A nanobody against a bacterial Fido domain protein

How can a protein loop grip a surface where greasy side chains lie among acidic ones? This largely helical site on a bacterial Fido domain-containing protein poses that problem: a binder must cover nonpolar patches without stranding nearby glutamates, which need water or hydrogen-bond partners. All structures and binding effects described here are computed predictions, not measurements.

Target sequence: MRYLTLTEVLELYRCIIEQSGGAFGIPNLGTLESALAQPRMTFGGEELYPTIIEKASALGFTLIKNHPFLDGNKRIGHAAMEVFLVLNGFEISAPMEEQEKIILQVASSAIARDEFTEWLRCHIAPNSI

Starting nanobody: QVQLVESGGGLVQAGGSLRLACIASGRTSRIQGMAWFRQAPGKEREFVAAIRKYKGETYYGESVKGRFTISRDNAKNTVYLQMNRLKPEDTAVYFCAASRLPTVISSLEKLYEFWGQGTQVTVSS

This is the structural model for those sequences.
Amino acid sequence: MRYLTLTEVLELYRCIIEQSGGAFGIPNLGTLESALAQPRMTFGGEELYPTIIEKASALGFTLIKNHPFLDGNKRIGHAAMEVFLVLNGFEISAPMEEQEKIILQVASSAIARDEFTEWLRCHIAPNSI
Amino acid sequence: QVQLVESGGGLVQAGGSLRLACIASGRTSRIQGMAWFRQAPGKEREFVAAIRKYKGETYYGESVKGRFTISRDNAKNTVYLQMNRLKPEDTAVYFCAASRLPTVISSLEKLYEFWGQGTQVTVSS
């Protein structure tokens, strides 16, 4: 299992802000570190998110909802989730427009984490290289 | 499964220009971005430029901004790097790279899954 590091997420964030604008800033580094730890969380010695799909959902959902960055939390949550999936041999199979729609629904609280996880389960494919 | 072939490298005098091409073949429909990296002898590989399939967005490394232009031929899965006002410091092996990440152009080389063999660019004073 290949997890994103803090350094990797910060580089992605820098690229996103430079490409699409917004204010660069990390007002709460602890919140960012907590979000990056989510895929590895355990309870009673068992992983809370045992599957690649649950880990990706936890990462993306937490980044979007907990707002560790000044701007771009939707964009970084989406990008980090995609990068995590690709590094672990998967990709999101939905068209970009549909992906952007679901990310907005997460951000607006129109869907809960379980609903987001199920959407991802239905729209994931192996990297068949 | 995806193959990248660079061309257009060579020897050029300082102040001159070169145009590199990178032709992608194989299962290219999943490619969402292409980039150029370069590596001078004894140095780490350096990001040069990237172009995103979605909306044609471009991004440049600081050392080449304003001198180099990346472009894409949508019909041919070919990416070009126009290099103007070349300096001896631009001497390097130039590598084409491709990624399936649709939401971000990245200067992080580890996010590029496919790599060409490289083409040598030598700029003499």

Numbering runs sequentially along each chain, without an antibody scheme. The starting nanobody binds in the model mainly through its third binding loop, CDR3, while its Arg30 in CDR1 forms a salt bridge with target Glu91. Every round edits the template, meaning the best nanobody so far.

Round 1 changes leucine 111 to glycine in CDR3, and the design comes out behind in the prediction. The leucine rests against target Val83 and Leu87. Glycine probably leaves this greasy patch uncovered and loosens the loop, but the variant cannot be placed reliably, so its contacts are unknown. The template stands.

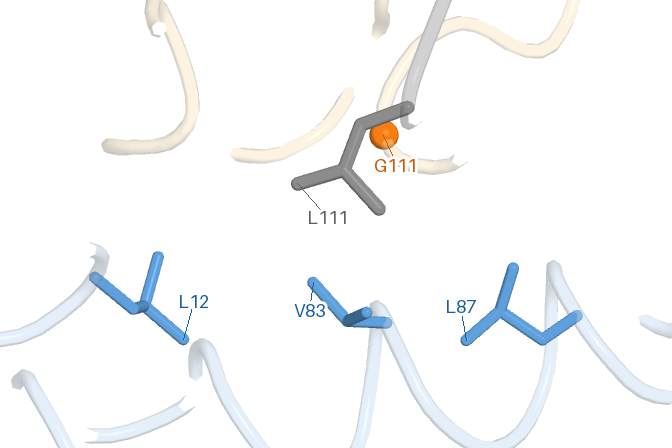
Leucine 111 to glycine near target Leu12, Val83 and Leu87, with the old side chain gray, the new one orange and target residues blue. The close-ups each come from a single predicted structure, whose polar contacts are dashed; the text counts only contacts that most of the models share.

Round 2 pairs threonine 103 to lysine with valine 104 to isoleucine, both in CDR3, and underperforms in silico. The threonine fits against target His78, Glu82 and Met96 and hydrogen-bonds to Glu82 through backbone and side chain, while the valine touches target Ile16. Larger residues may crowd this spot, but no trustworthy pose emerges and neither edit can be blamed alone. Both are dropped.

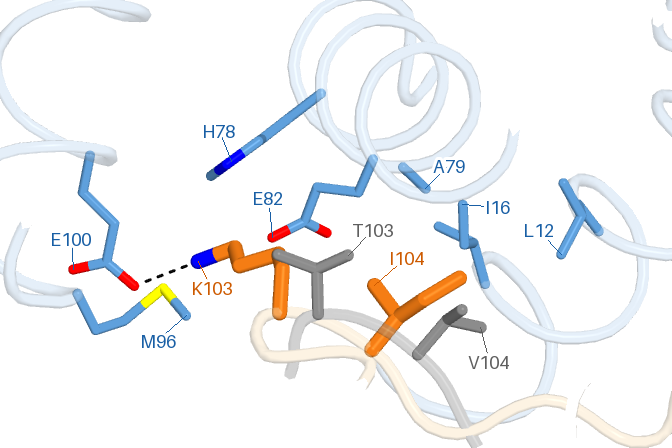
Threonine 103 to lysine and valine 104 to isoleucine, near target Ile16, His78, Glu82 and Met96.

Round 3 makes two CDR3 edits, proline 102 to alanine and phenylalanine 114 to tyrosine, and comes out far ahead in the prediction. The proline leans on target Glu82 and Met96, whereas alanine makes a backbone hydrogen bond to Glu82. Proline lacks an amide hydrogen, so freeing that donor plausibly outweighs the contacts lost here and elsewhere in the loop. Neither residue at 114 touches the target consistently, though its contribution cannot be excluded. Both edits enter the template.

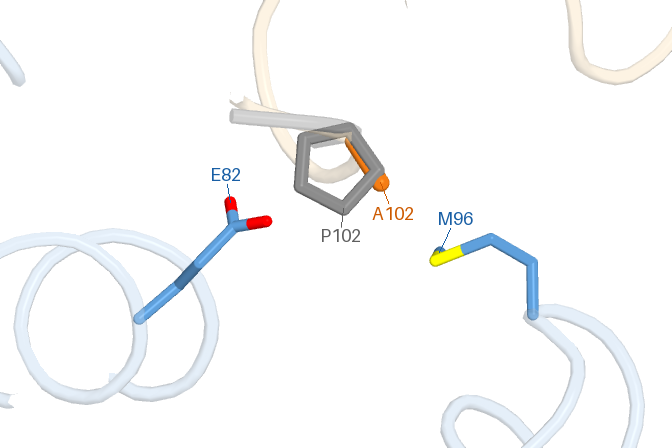
Proline 102 to alanine, beside target Glu82 and Met96.

Round 4 combines alanine 102 to proline with serine 107 to threonine in CDR3, and is far less likely to bind, by the model. Proline regains contact with target Met96 but gives up the backbone bond to Glu82. Position 107 only grazes the target, at Glu18 before and Cys15 after. Although again paired, this reversal supports the importance of the backbone donor. The template keeps alanine and serine.

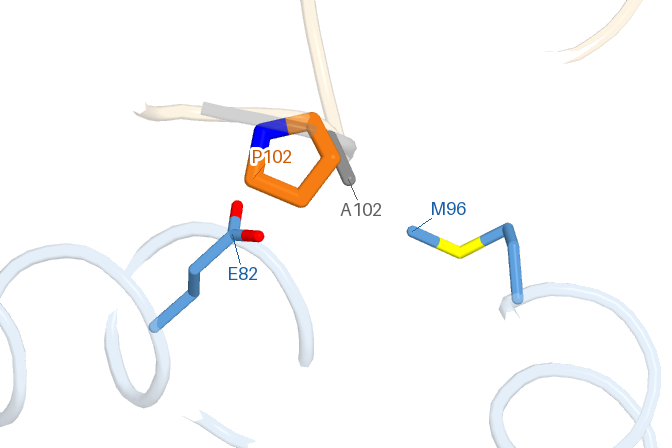
Alanine 102 to proline, beside target Glu82 and Met96.

In round 5, valine 104 to tyrosine in CDR3 is predicted to destabilize the complex. The tyrosine keeps valine's contact with target Ile16 and also reaches Ser20 and Arg75. These added contacts do not explain the setback; perhaps the ring fits awkwardly where a compact side chain sits easily. Valine stays.

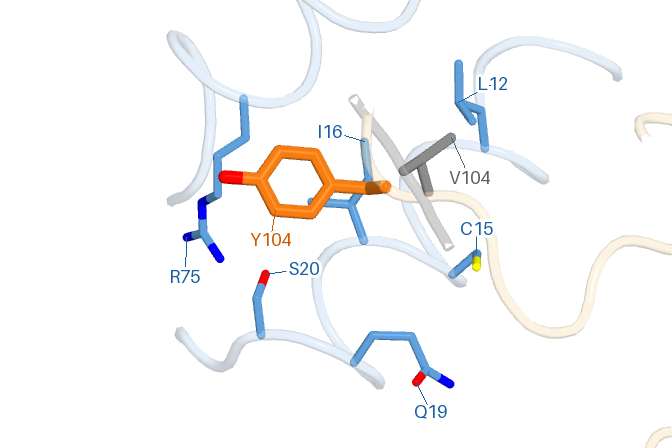
Valine 104 to tyrosine, among target Ile16, Ser20 and Arg75.

Round 6 tries threonine 103 to histidine in CDR3, which underperforms in silico by a wide margin. Histidine still touches target His78 and Ala79, keeps the backbone bond to Glu82 and adds a hydrogen bond to the backbone of target Arg75. It loses threonine's side-chain bond and packing with Glu82. Since this edit comes alone, it suggests that a small hydroxyl aimed at that carboxylate is hard to replace. Threonine is retained.

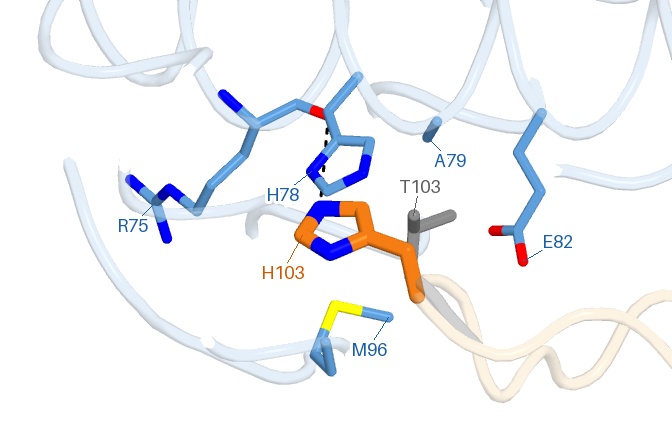
Threonine 103 to histidine, with target Arg75, His78, Ala79 and Glu82.

Round 7 changes alanine 102 to threonine and leucine 108 to isoleucine in CDR3, and comes out behind in the prediction. Threonine preserves the backbone bond to target Glu82 and adds a side-chain bond. Position 108 moves from target Glu11 and Cys15 to Glu8, Glu11 and Leu12, while binder Tyr54 loses its packing against target Glu97 and Glu100. The branched side chains may shift the nanobody unfavorably, but their effects cannot be separated. Neither is kept.

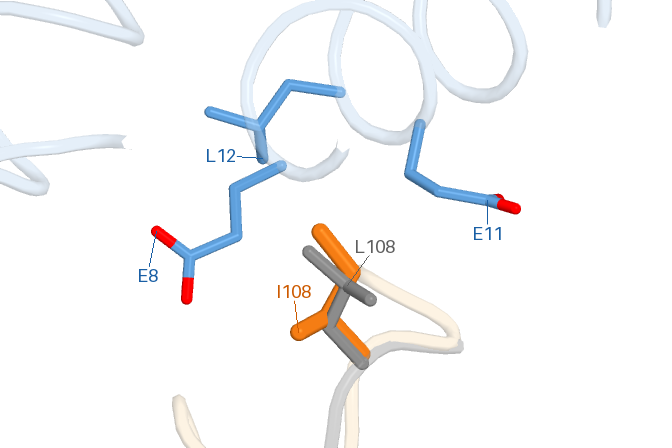
Leucine 108 to isoleucine near target Glu8, Glu11 and Leu12, with the old binder laid onto the new pose.

Round 8 edits CDR2, with arginine 52 to tyrosine and tyrosine 54 to arginine, and the result is less likely to bind, by the model. Binder Tyr54 lies across target Met96, Glu97 and Glu100, hydrogen-bonding to Glu100; its replacement only brushes Met96. Position 52 loses its faint contact with target Met96 and Glu100. The pair seems to loosen the hold on this acidic patch, and the template is unchanged.

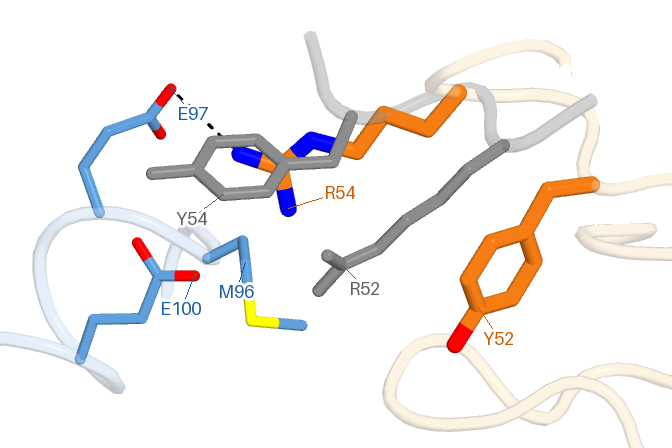
Arginine 52 to tyrosine and tyrosine 54 to arginine, near target Met96, Glu97 and Glu100.

Round 9 brings leucine 101 to valine and glutamate 113 to lysine in CDR3, and outperforms the template in silico. Position 101 stays against target Glu82 and trades Val83 for Val86. The glutamate has no lasting contact, but lysine hydrogen-bonds to the backbone of target Asn127, and binder Arg100 gains a salt bridge to target Glu91. Reversing a negative charge may also suit this acidic surface. The credit cannot be divided here, and both edits are carried forward.

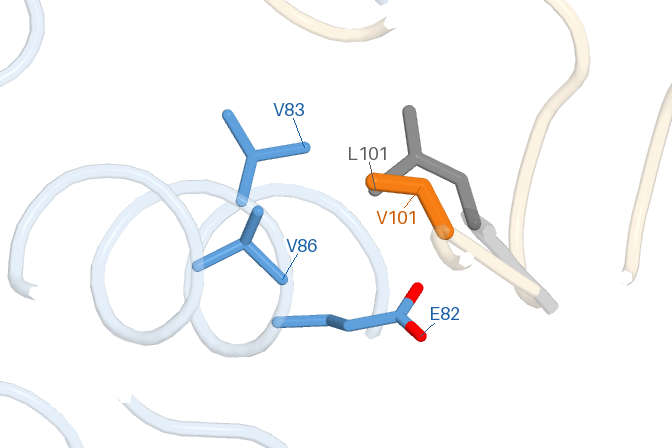
Leucine 101 to valine, against target Glu82, Val83 and Val86.

Round 10 joins arginine 30 to lysine in CDR1 with tyrosine 54 to arginine in CDR2, and comes out about level in the prediction. Lysine preserves the salt bridge to target Glu91. This time binder Arg54 touches target Met96 and forms salt bridges with Glu97 and Glu100, apparently a fair exchange for tyrosine's packing and hydrogen bond. Arginine can therefore be accommodated here, which hints that round 8 suffered from the accompanying edit at 52. The template remains as it is.

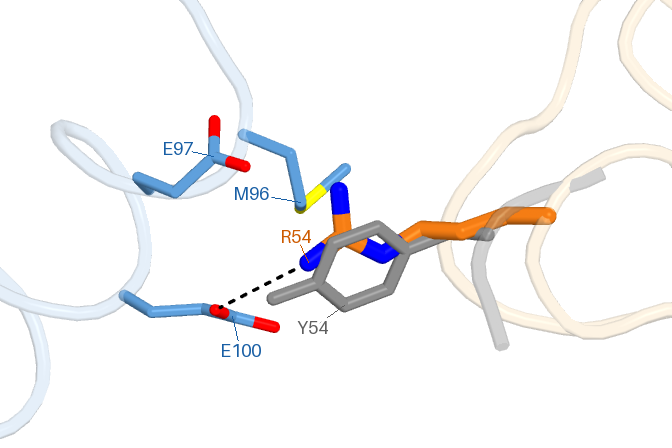
Tyrosine 54 to arginine, facing target Met96, Glu97 and Glu100.

Round 11 takes valine 101 to leucine in CDR3, a reversal predicted to destabilize the complex. Leucine touches target Val83 as well as Glu82 and Val86, but binder Leu108 loses contact with target Leu12. The smaller valine may let the whole loop seat better. This isolated edit indicates that valine contributes to the gain in round 9, and it stays.

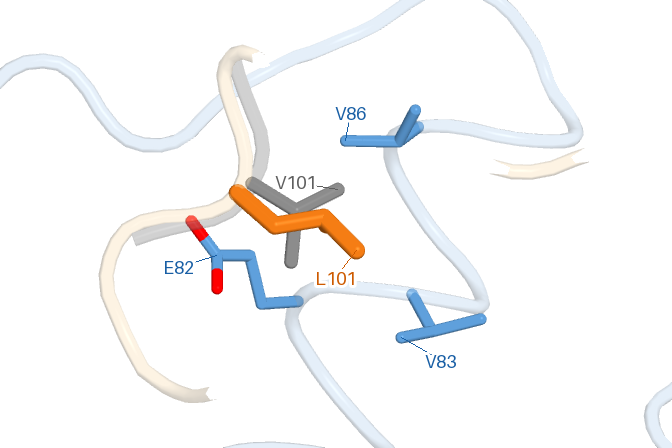
Valine 101 to leucine, against target Glu82, Val83 and Val86.

In round 12, isoleucine 105 to valine in CDR3 comes out ahead in the prediction. Both residues rest on target Gln19 and make a backbone hydrogen bond to it, so the contacts leave the gain unexplained. Isoleucine's extra carbon may simply be surplus beside a polar residue. Valine joins the template.

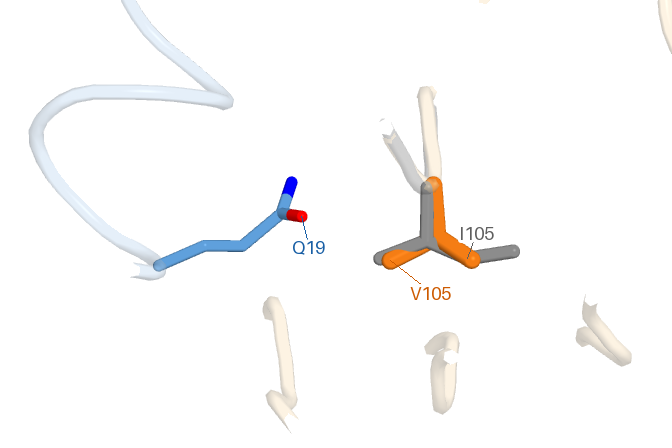
Isoleucine 105 to valine, next to target Gln19.

With round 13, leucine 108 to methionine in CDR3, the design is about as likely to bind as before, by the model. Methionine keeps leucine's contacts with target Glu8 and Leu12 but loses Glu11. A flexible nonpolar chain seems to serve about equally well, and the template keeps leucine.

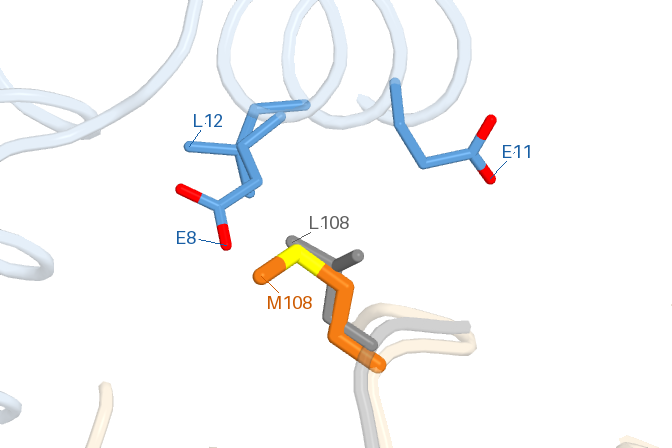
Leucine 108 to methionine, near target Glu8, Glu11 and Leu12.

Round 14 couples arginine 52 to serine in CDR2 with arginine 100 to lysine in CDR3, and underperforms in silico. Binder Arg100 engages both target Glu91 and the backbone of Ile129, whereas lysine bonds only to the backbone of target Asn127. Arginine's broad, forked tip may be better at holding two partners. Serine also loses the light contacts at 52, so either edit could be responsible. Both arginines stay.

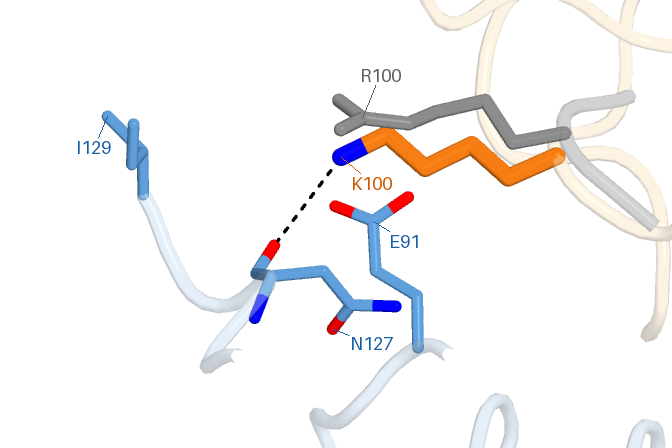
Arginine 100 to lysine, near target Glu91, Asn127 and Ile129.

Round 15 changes arginine 52 to leucine in CDR2 and serine 106 to lysine in CDR3, and is predicted to destabilize the complex greatly. Leucine makes no stable target contact. The serine nestles against target Cys15, while lysine merely skims Glu11, and binder Tyr59 and Leu108 lose their contacts with Glu11. A long side chain may disturb the fit along this helix, though removing the arginine could matter too. Neither edit is kept.

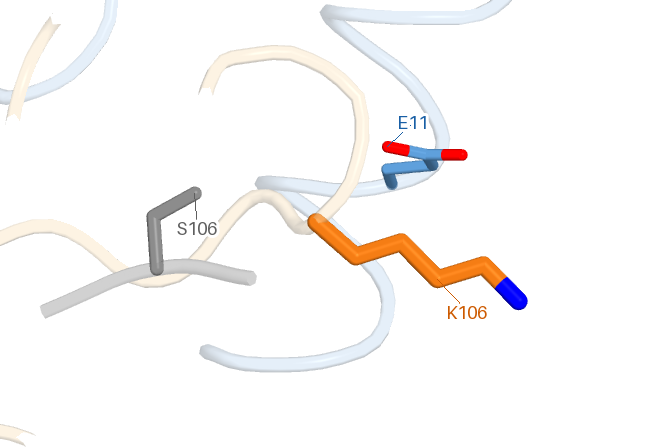
Serine 106 to lysine near target Glu11, with the old binder laid onto the new pose.

The best design overall is the template from round 12, carrying Val101, Ala102, Val105, Lys113 and Tyr114, all in CDR3. It comes out far ahead of the start in the prediction, with a confidently modelled interface.

Final nanobody: QVQLVESGGGLVQAGGSLRLACIASGRTSRIQGMAWFRQAPGKEREFVAAIRKYKGETYYGESVKGRFTISRDNAKNTVYLQMNRLKPEDTAVYFCAASRVATVVSSLEKLYKYWGQGTQVTVSS

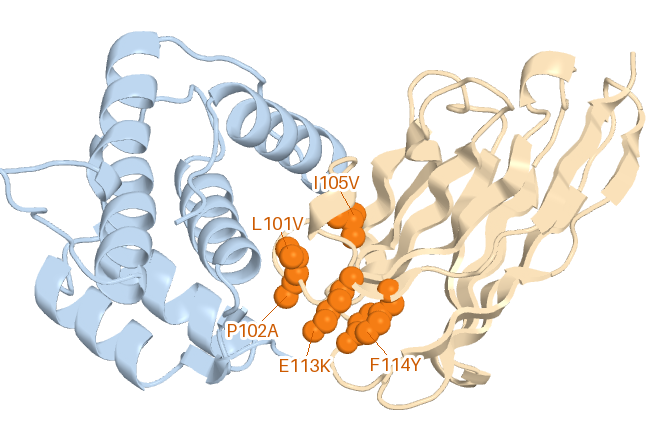
The final complex, with the target pale blue, the binder pale orange and side chains that differ from the start as orange spheres.

The predictions favor a binder built around hydrogen bonds to target Glu82, with a free backbone amide at binder position 102 and threonine at 103. Around these they favor compact valines: 101 against target Val86, 104 against Cys15 and Ile16, and 105 against Gln19. Leucine at 111 covers target Val83 and Leu87, and either leucine or methionine at 108 covers Leu12.

At the edges, the favored designs meet acidic residues with positive or polar groups: arginine or lysine at 30 and arginine at 100 for target Glu91, and tyrosine or arginine at 54 for target Glu97 and Glu100. They also keep binder Arg52, Ser106 and Lys113, although these are tested only in pairs. The predictions argue against proline at 102, glycine at 111 and extra bulk at 101 or from 103 to 105. On this surface, a close fit with well-placed hydrogen bonds is expected to matter more than touching additional residues.